Biochemist: The target is a DUF2442 domain-containing protein from Chloroflexota, and the binder is a nanobody, numbered straight along its chain.

Target sequence: MLHEMVEVTNFRITGPYRLWLEFDDGAAQEIDFEPILYGNLYGPLRNPEVFAQVEIDPIARTLVWPNGADFDPETLRNWPQYRDAWIEAVARLRERDPAPVA
Starting nanobody sequence: QVQLQESGGGLVQAGGSLRLSCAVSGSNFRIIYMGWYRQAPGKQREFVASITSRGVINYRDSVKGRFTISRDNAKNTVYLQMNSLKPEDTAVYYCNAEIIDLDRYYTPQDYWGQGTQVTVSS

Everything said here about structure or binding is computed, not measured. The starting nanobody is the first reference. Take R104D, in CDR3: is it a neutral change as far as binding goes?

Structural biologist: Yes, it is predicted to be neutral, so the reference stays as it is. Arg104 sits close to the target's Arg92, a pairing of like charges. Asp104 makes no steady contact with the target, and nearby Pro108 loses its packing on the target's Ala89. Presumably this side chain contributes little either way.

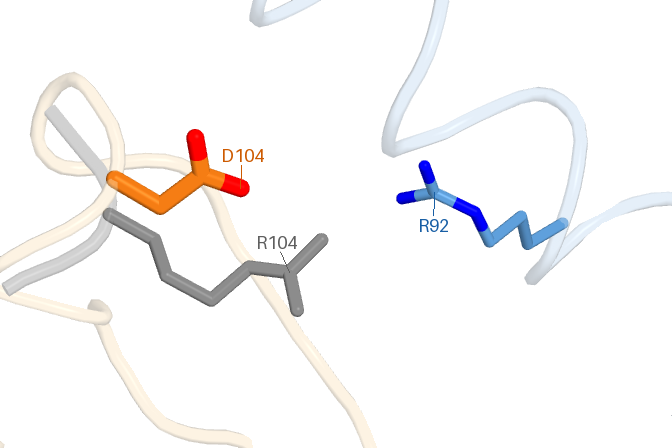
Close-up of R104D, with the old side chain in gray, the new one in orange and the target's Arg92 in blue. The close-ups each come from a single predicted structure, whose polar contacts are dashed; the description keeps to bonds found in a majority of the models.

Biochemist: Staying in CDR3, I'd be much obliged if you could tell me whether P108A, Q109R and D110T together improve the affinity of this binder for the target.

Structural biologist: No, predicted affinity drops, and by a large margin; the reference is kept. In the reference, Pro108 packs on the target's Trp86 and Ala89, Gln109 hydrogen-bonds to Arg92, and Asp110 packs on Leu93 and forms a salt bridge with Arg96. Asp110's backbone also hydrogen-bonds to Arg96. The altered design has no reliable modelled pose, so its new contacts can't be read. One likely factor is that threonine has no charge to pair with Arg96, but three substitutions came together and the blame can't be divided.

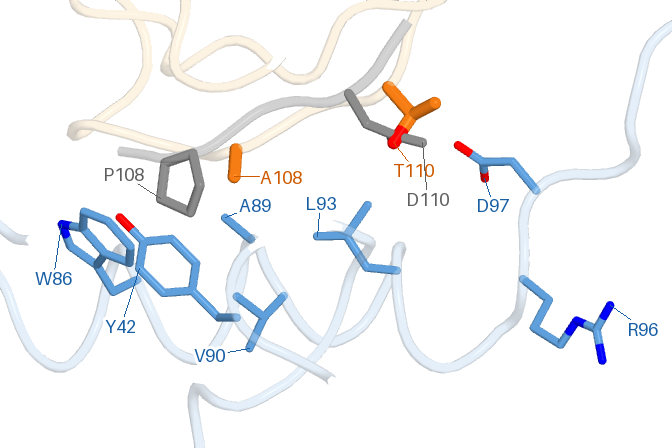
Close-up of P108A and D110T, with the target's Trp86, Ala89, Leu93 and Arg96 among the residues drawn.

Biochemist: True or false: I32M and Y33V in CDR1, combined with T52P in CDR2, would cost the binder some of its binding to the target.

Structural biologist: True, some binding is predicted to be lost, and the reference doesn't change. Ile32 packs on the target's Leu41 and Tyr42, whereas Met32 finds no steady contact. Val33 still packs on Asn40 and Leu41, as Tyr33 does. Thr52 packs on Leu41 and Gly68; Pro52 packs on Asn67 instead. Elsewhere, Arg54 loses its packing on Asp57, Val64 and Asp70, while Ile100 gains Tyr42. Thinner nonpolar cover over Leu41 may explain the loss, though no single substitution is isolated.

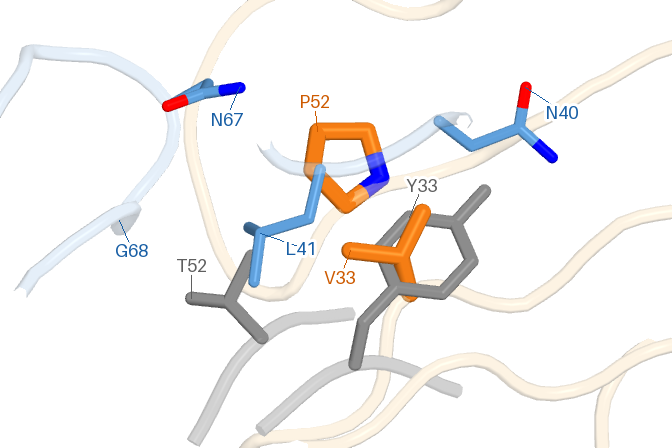
Close-up of Y33V and T52P, with the target's Asn40, Leu41, Asn67 and Gly68.

Biochemist: Back to CDR3 for Y105R with P108L. Is this pair neutral as far as binding goes?

Structural biologist: No, it's beneficial by prediction, and this design becomes the reference. Tyr105 packs on the target's Gln81 and Tyr82 and hydrogen-bonds to the backbone of Gln81; Arg105 gives that up and packs on Met1. Leu108 keeps Pro108's packing on Trp86 and exchanges Ala89 for Tyr42 and Val90. Asp110 loses its backbone hydrogen bond to Arg96. A larger nonpolar side chain at 108 plausibly suits this greasy patch, but the two substitutions aren't separated.

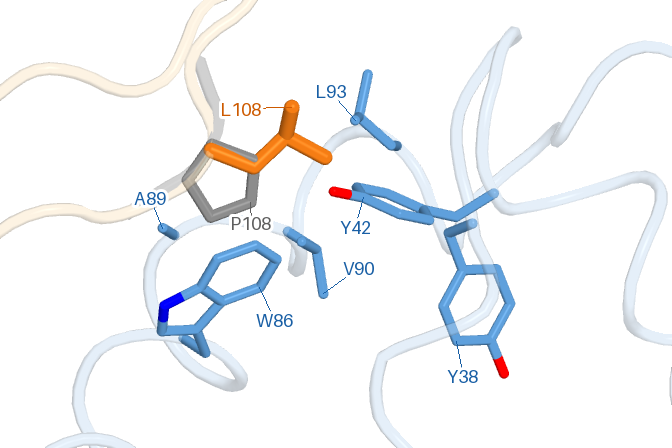
Close-up of P108L, with the target's Tyr42, Trp86, Ala89 and Val90 among the residues drawn.

Biochemist: On that new reference, I'd like to know whether E98L and R105H, both in CDR3, improve the affinity.

Structural biologist: No, the predicted affinity falls sharply, so the reference stands. Glu98 packs on the target's Gly39 and Asn40 and hydrogen-bonds to the backbone of Asn40 and Leu41. Leu98 only packs on Leu41. His105 makes slight contact with Tyr82, where Arg105 had packed on Met1. The whole pose moves: Thr52 loses Leu41, and Thr107 loses Ala85 and Trp86. Leucine's side chain can't form hydrogen bonds, which probably hurts at 98, although R105H may share the blame.

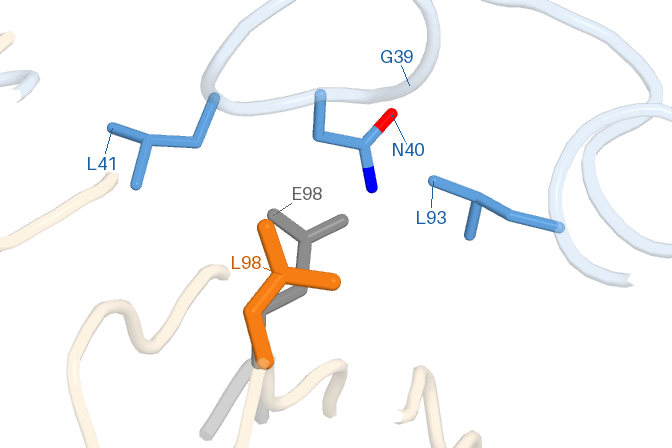
Close-up of E98L, with the target's Gly39, Asn40, Leu41 and Leu93.

Biochemist: True or false: R30V in CDR1, T52E in CDR2 and E98H in CDR3 would together cost the binder some of its binding.

Structural biologist: True, and the predicted loss is large; the reference is unchanged. Arg30 forms a salt bridge with the target's Asp70, Thr52 packs on Leu41 and Gly68, and Glu98 has the same packing and backbone hydrogen bonds as before. No trustworthy pose emerges for the new side chains. Valine can't replace Arg30's charge opposite Asp70, which may contribute, but the three effects are tangled.

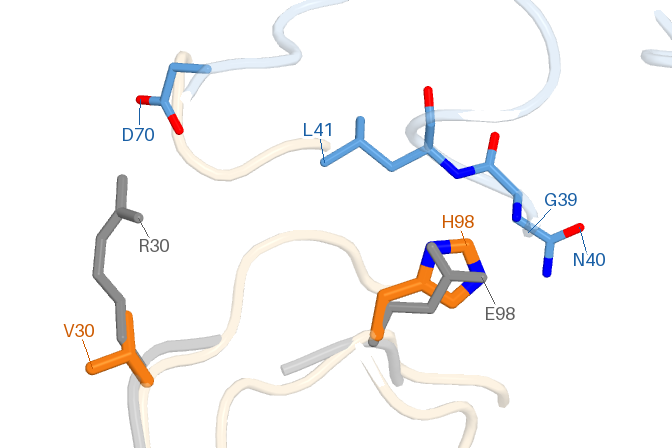
Close-up of E98H and R30V laid onto the earlier design's pose, with the target's Gly39, Asn40, Leu41 and Asp70.

Biochemist: Is I32Y in CDR1, paired with Y106L in CDR3, neutral for binding?

Structural biologist: No, it's detrimental, with a large predicted loss, and the reference remains. Ile32 packs on the target's Leu41 and Tyr42. Tyr106 packs on His3 and Tyr82, and its backbone hydrogen-bonds to Trp86. The model gives no dependable placement for Tyr32 or Leu106, so the contacts can't say which substitution does the damage.

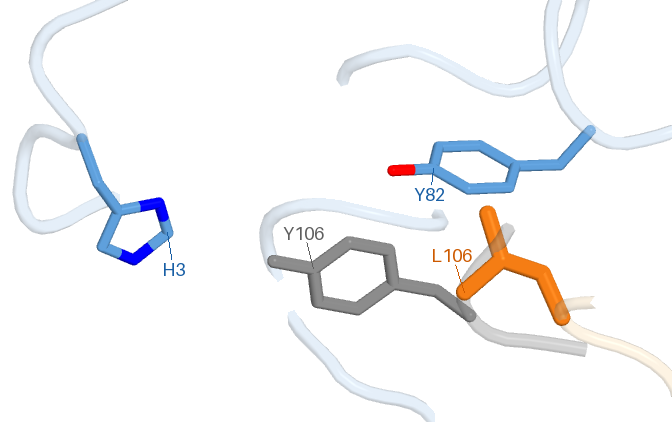
Close-up of Y106L, with the target's His3 and Tyr82.

Biochemist: Could you tell me whether V56N, a single substitution in CDR2, improves the affinity?

Structural biologist: No, predicted affinity is steady, and the reference isn't replaced. Val56 packs on the target's Asn67 and Gly68. Asn56 keeps both and adds a hydrogen bond to the backbone of Pro66. Perhaps that bond only offsets the cost of burying a more polar side chain.

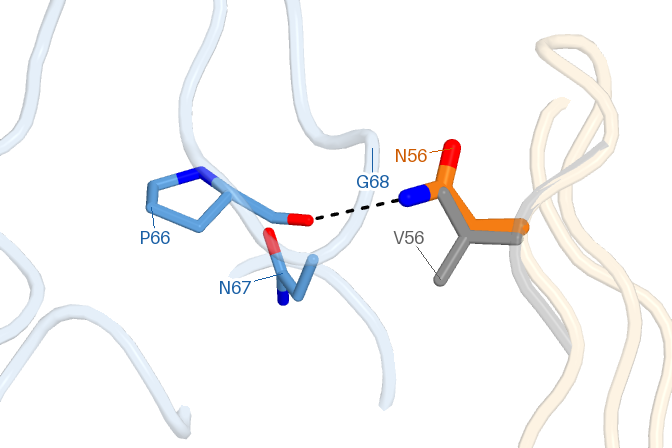
Close-up of V56N, with the target's Pro66, Asn67 and Gly68.

Biochemist: Also in CDR2, true or false: T52N alone would cost the binder some of its binding.

Structural biologist: True, a large loss is predicted, and the reference holds. Yet Asn52 keeps Thr52's packing on the target's Leu41 and Gly68 and gains a hydrogen bond to the backbone of Asn67. Arg105 also gains one to the backbone of Gln81. These contacts don't explain the result.

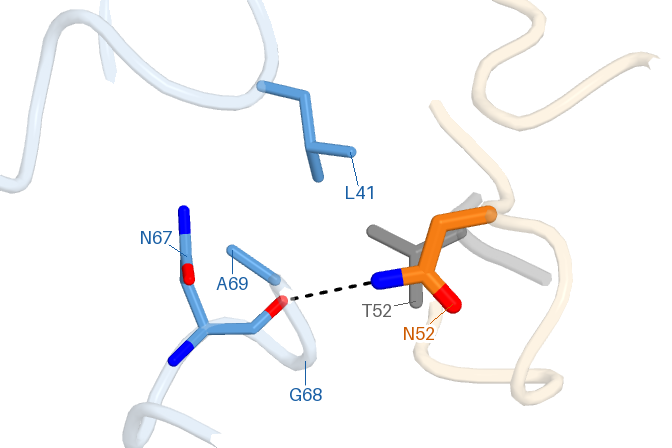
Close-up of T52N, with the target's Leu41, Asn67, Gly68 and Ala69.

Biochemist: Is I32V in CDR1, together with L108Y in CDR3, a neutral change?

Structural biologist: No, it's predicted to be detrimental, and the reference stays. Val32 keeps Ile32's packing on the target's Leu41 but loses Tyr42. Tyr108 keeps Leu108's packing on Tyr42, Trp86 and Val90 and adds Leu93. Glu98 gains a hydrogen bond to Asn40 but loses its packing on Gly39, and Thr107 loses Trp86. Valine's smaller size may explain the lost contact at 32; the share due to Tyr108 is unknown.

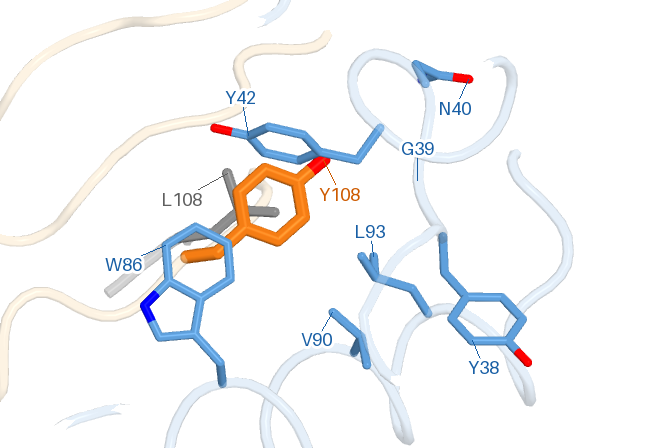
Close-up of L108Y, with the target's Tyr42, Trp86, Val90 and Leu93 among the residues drawn.

Biochemist: Does Y59F, in CDR2, improve the affinity for the target?

Structural biologist: No, affinity is predicted to hold steady, so the reference is kept. Neither Tyr59 nor Phe59 has a steady contact with the target, which fits the flat result. Leu108 picks up packing on Leu93, without visible benefit.

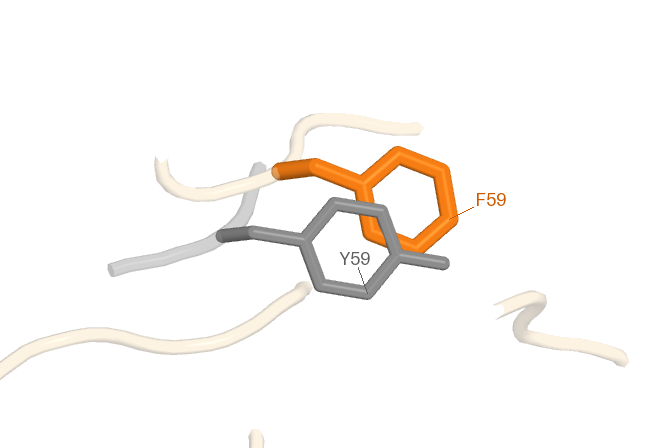
Close-up of Y59F, with no target residue close enough to be drawn.

Biochemist: True or false: Y33K in CDR1 plus L108F in CDR3 would cost the binder some of its binding.

Structural biologist: True, the predicted loss is large, and the reference survives. Tyr33 packs on the target's Asn40 and Leu41, and Leu108 on Tyr42, Trp86 and Val90. With both replaced, the modelled pose is unreliable. Lysine's charge is probably a poor match for packing on Leu41, but L108F isn't ruled out as a cause.

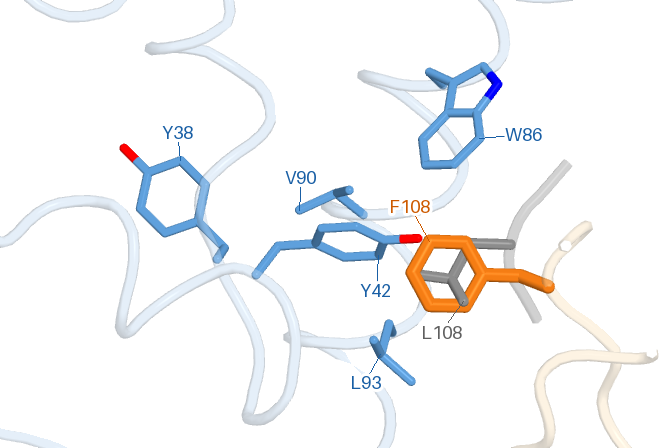
Close-up of L108F, with the target's Tyr42, Trp86, Val90 and Leu93 among the residues drawn.

Biochemist: Is Y33N in CDR1 with Q109Y in CDR3 neutral as far as binding goes?

Structural biologist: No, it's strongly detrimental by prediction, and the reference is retained. Asn33 keeps Tyr33's packing on the target's Leu41 but loses Asn40. At 109 the contact is marginal in both cases: glutamine grazes Ala89 and Arg92, tyrosine Arg92 and Leu93. Glu98 also loses Gly39. Asparagine's smaller, non-aromatic side chain may cover this surface less well, though Q109Y is a possible contributor.

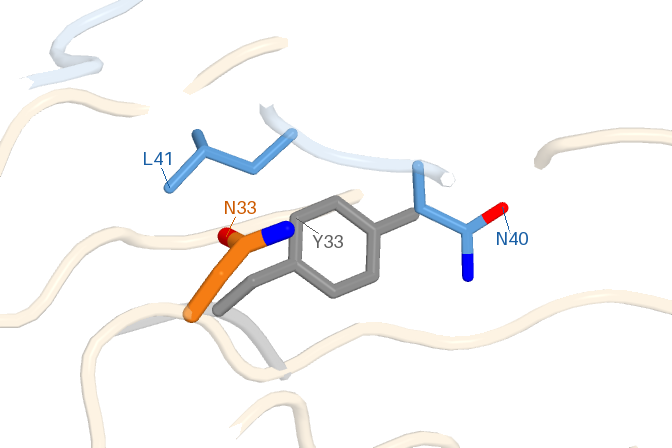
Close-up of Y33N, with the target's Asn40 and Leu41.

Biochemist: What about Y33H in CDR1 with T107M and L108F in CDR3: does that trio improve the affinity?

Structural biologist: No, predicted affinity drops a long way, and the reference stays put. His33 still packs on the target's Asn40 and Leu41. Phe108 keeps Leu108's contacts with Tyr42, Trp86 and Val90 and adds Leu93. Thr107 packs on Ala85, Trp86 and Ala89, but Met107 keeps only Ala85. The pose shifts, and Val56 loses Gly68. Methionine's bulk may fit poorly at 107, but the substitutions aren't tested apart.

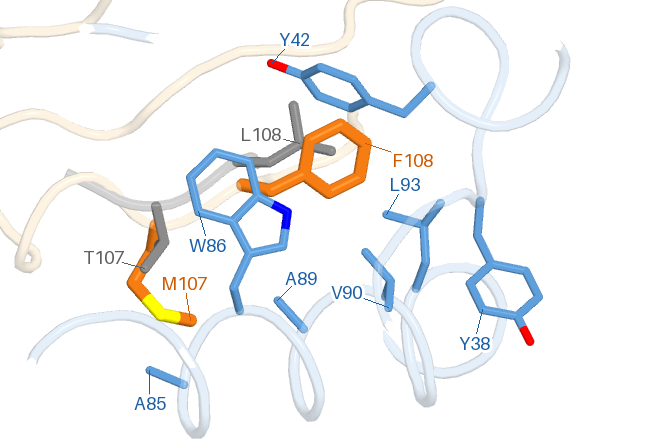
Close-up of L108F and T107M, with the target's Tyr42, Ala85, Trp86 and Ala89 among the residues drawn.

Biochemist: True or false: Y106K, alone in CDR3, would cost the binder some of its binding.

Structural biologist: False; it is predicted to gain binding, and it becomes the reference. Lys106 gives up Tyr106's packing on the target's His3 but keeps Tyr82 and the backbone hydrogen bond to Trp86. It adds salt bridges with Asp72 and Glu74, and those opposite charges are the likely source of the gain.

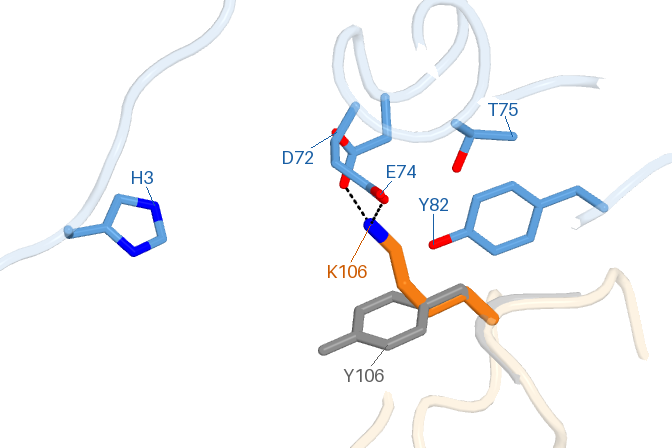
Close-up of Y106K, with the target's His3, Asp72, Glu74 and Tyr82 among the residues drawn.

Biochemist: With Lys106 now in the reference, is the set V56N in CDR2, K106G and D110E in CDR3 neutral?

Structural biologist: No, it's beneficial by prediction, and this design takes over as the reference. Asn56 again packs on the target's Asn67 and Gly68 and hydrogen-bonds to the backbone of Pro66. Gly106 loses the salt bridges and Tyr82, keeping only the backbone hydrogen bond to Trp86. Glu110 keeps Asp110's packing on Leu93, and a backbone hydrogen bond to Arg96 replaces the salt bridge. Glu98 gains a hydrogen bond to Asn40, and Arg105 packs on Ala85. Those two gains may outweigh the losses, but no substitution can be credited alone.

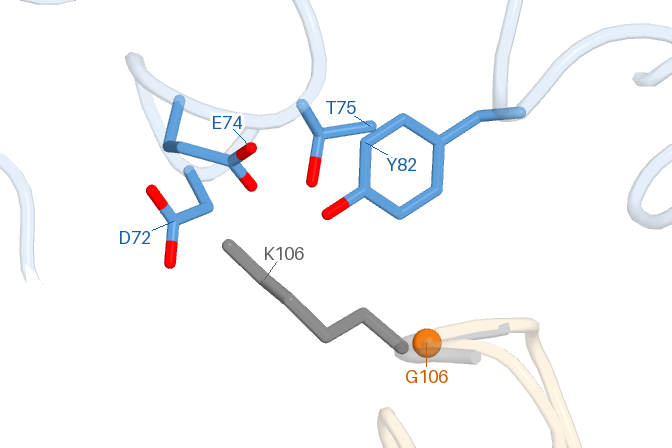
Close-up of K106G, with the target's Asp72, Glu74, Thr75 and Tyr82.

Biochemist: From there, do N56S in CDR2 and E98R in CDR3 improve the affinity?

Structural biologist: No, a large drop is predicted, and the reference is kept. Asn56 has the contacts just described, while Glu98 packs on the target's Gly39 and Asn40 and hydrogen-bonds to Asn40 and to the backbone of Asn40 and Leu41. The replacements have no reliable pose. Reversing the charge at 98 is a plausible cause, but N56S is not excluded.

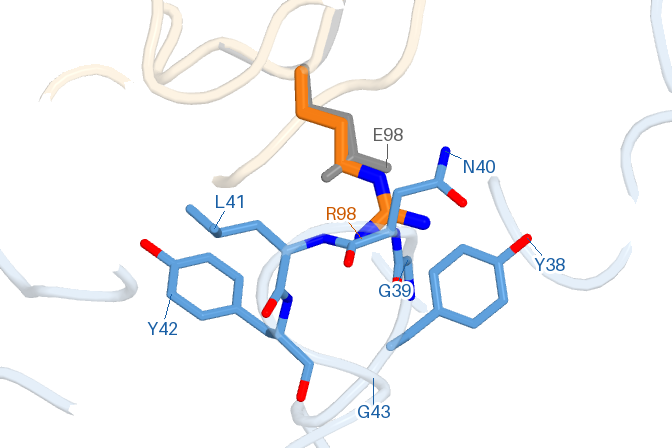
Close-up of E98R laid onto the earlier design's pose, with the target's Gly39, Asn40 and Leu41 among the residues drawn.

Biochemist: True or false: Y33S, alone in CDR1, would cost the binder some of its binding.

Structural biologist: True, a loss is predicted, and the reference is unchanged. Ser33 still packs on the target's Asn40, as Tyr33 does, and even hydrogen-bonds to it. But the pose shifts: Ile32 loses Tyr42, Tyr37 loses its hydrogen bond to Asn40, and Arg54 loses its salt bridge with Asp57. New contacts from Thr52 to Asn40, and from Arg54 to Leu41 and the backbone of Gly68, don't make up for it. Serine is probably too small to hold the arrangement that tyrosine supports.

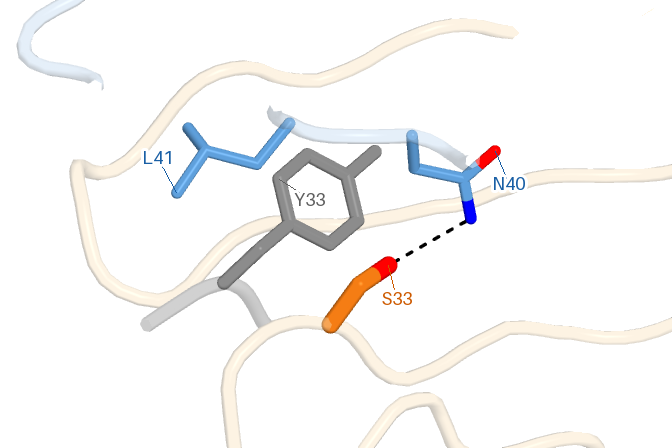
Close-up of Y33S, with the target's Asn40 and Leu41.

Biochemist: Which design is best overall, then?

Structural biologist: The one carrying Y105R, P108L, V56N, Y106G and D110E relative to the start. It is predicted to bind far better than the starting nanobody.

Final nanobody sequence: QVQLQESGGGLVQAGGSLRLSCAVSGSNFRIIYMGWYRQAPGKQREFVASITSRGNINYRDSVKGRFTISRDNAKNTVYLQMNSLKPEDTAVYYCNAEIIDLDRRGTLQEYWGQGTQVTVSS

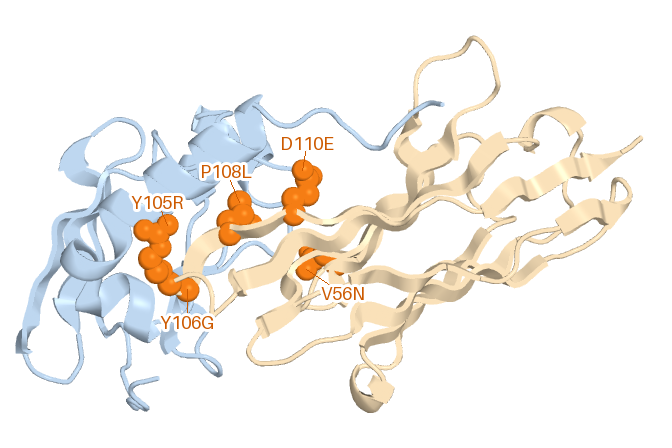
The whole final complex, with the target in pale blue, the binder in pale orange and the side chains that differ from the start as orange spheres.

Biochemist: So what does this target want from a binder?

Structural biologist: The predictions favor nonpolar side chains against Leu41, Tyr42 and Trp86. Isoleucine at 32 and leucine at 108 fill that role; every replacement tried at either position on top of the leucine design scored worse, though always in combination. At 33, keep tyrosine: serine alone is predicted to weaken binding, and valine, lysine, asparagine and histidine all appear in losing combinations.

Keep glutamate at 98, where it hydrogen-bonds around Asn40 and Leu41. Leucine, histidine and arginine there all accompany large predicted losses, again never alone. Keep threonine at 52, since even asparagine, with its extra hydrogen bond, is predicted to cost a lot. Arg30 and Arg54 face acidic residues, Asp70 for both and Asp57 for Arg54, so positive charge looks suitable there; Arg54 itself was never varied.

Other positions are more forgiving. Asparagine or valine serves at 56, and 59 and 104 tolerate the changes tried. At 106, lysine alone is predicted to help, yet glycine sits in the best design, so its salt bridges are useful but not essential. At 110, an acidic residue near Arg96 is the safer choice. Above all, avoid judging a substitution by its new contacts alone: T52N and Y33S both gain hydrogen bonds and are still predicted to lose binding.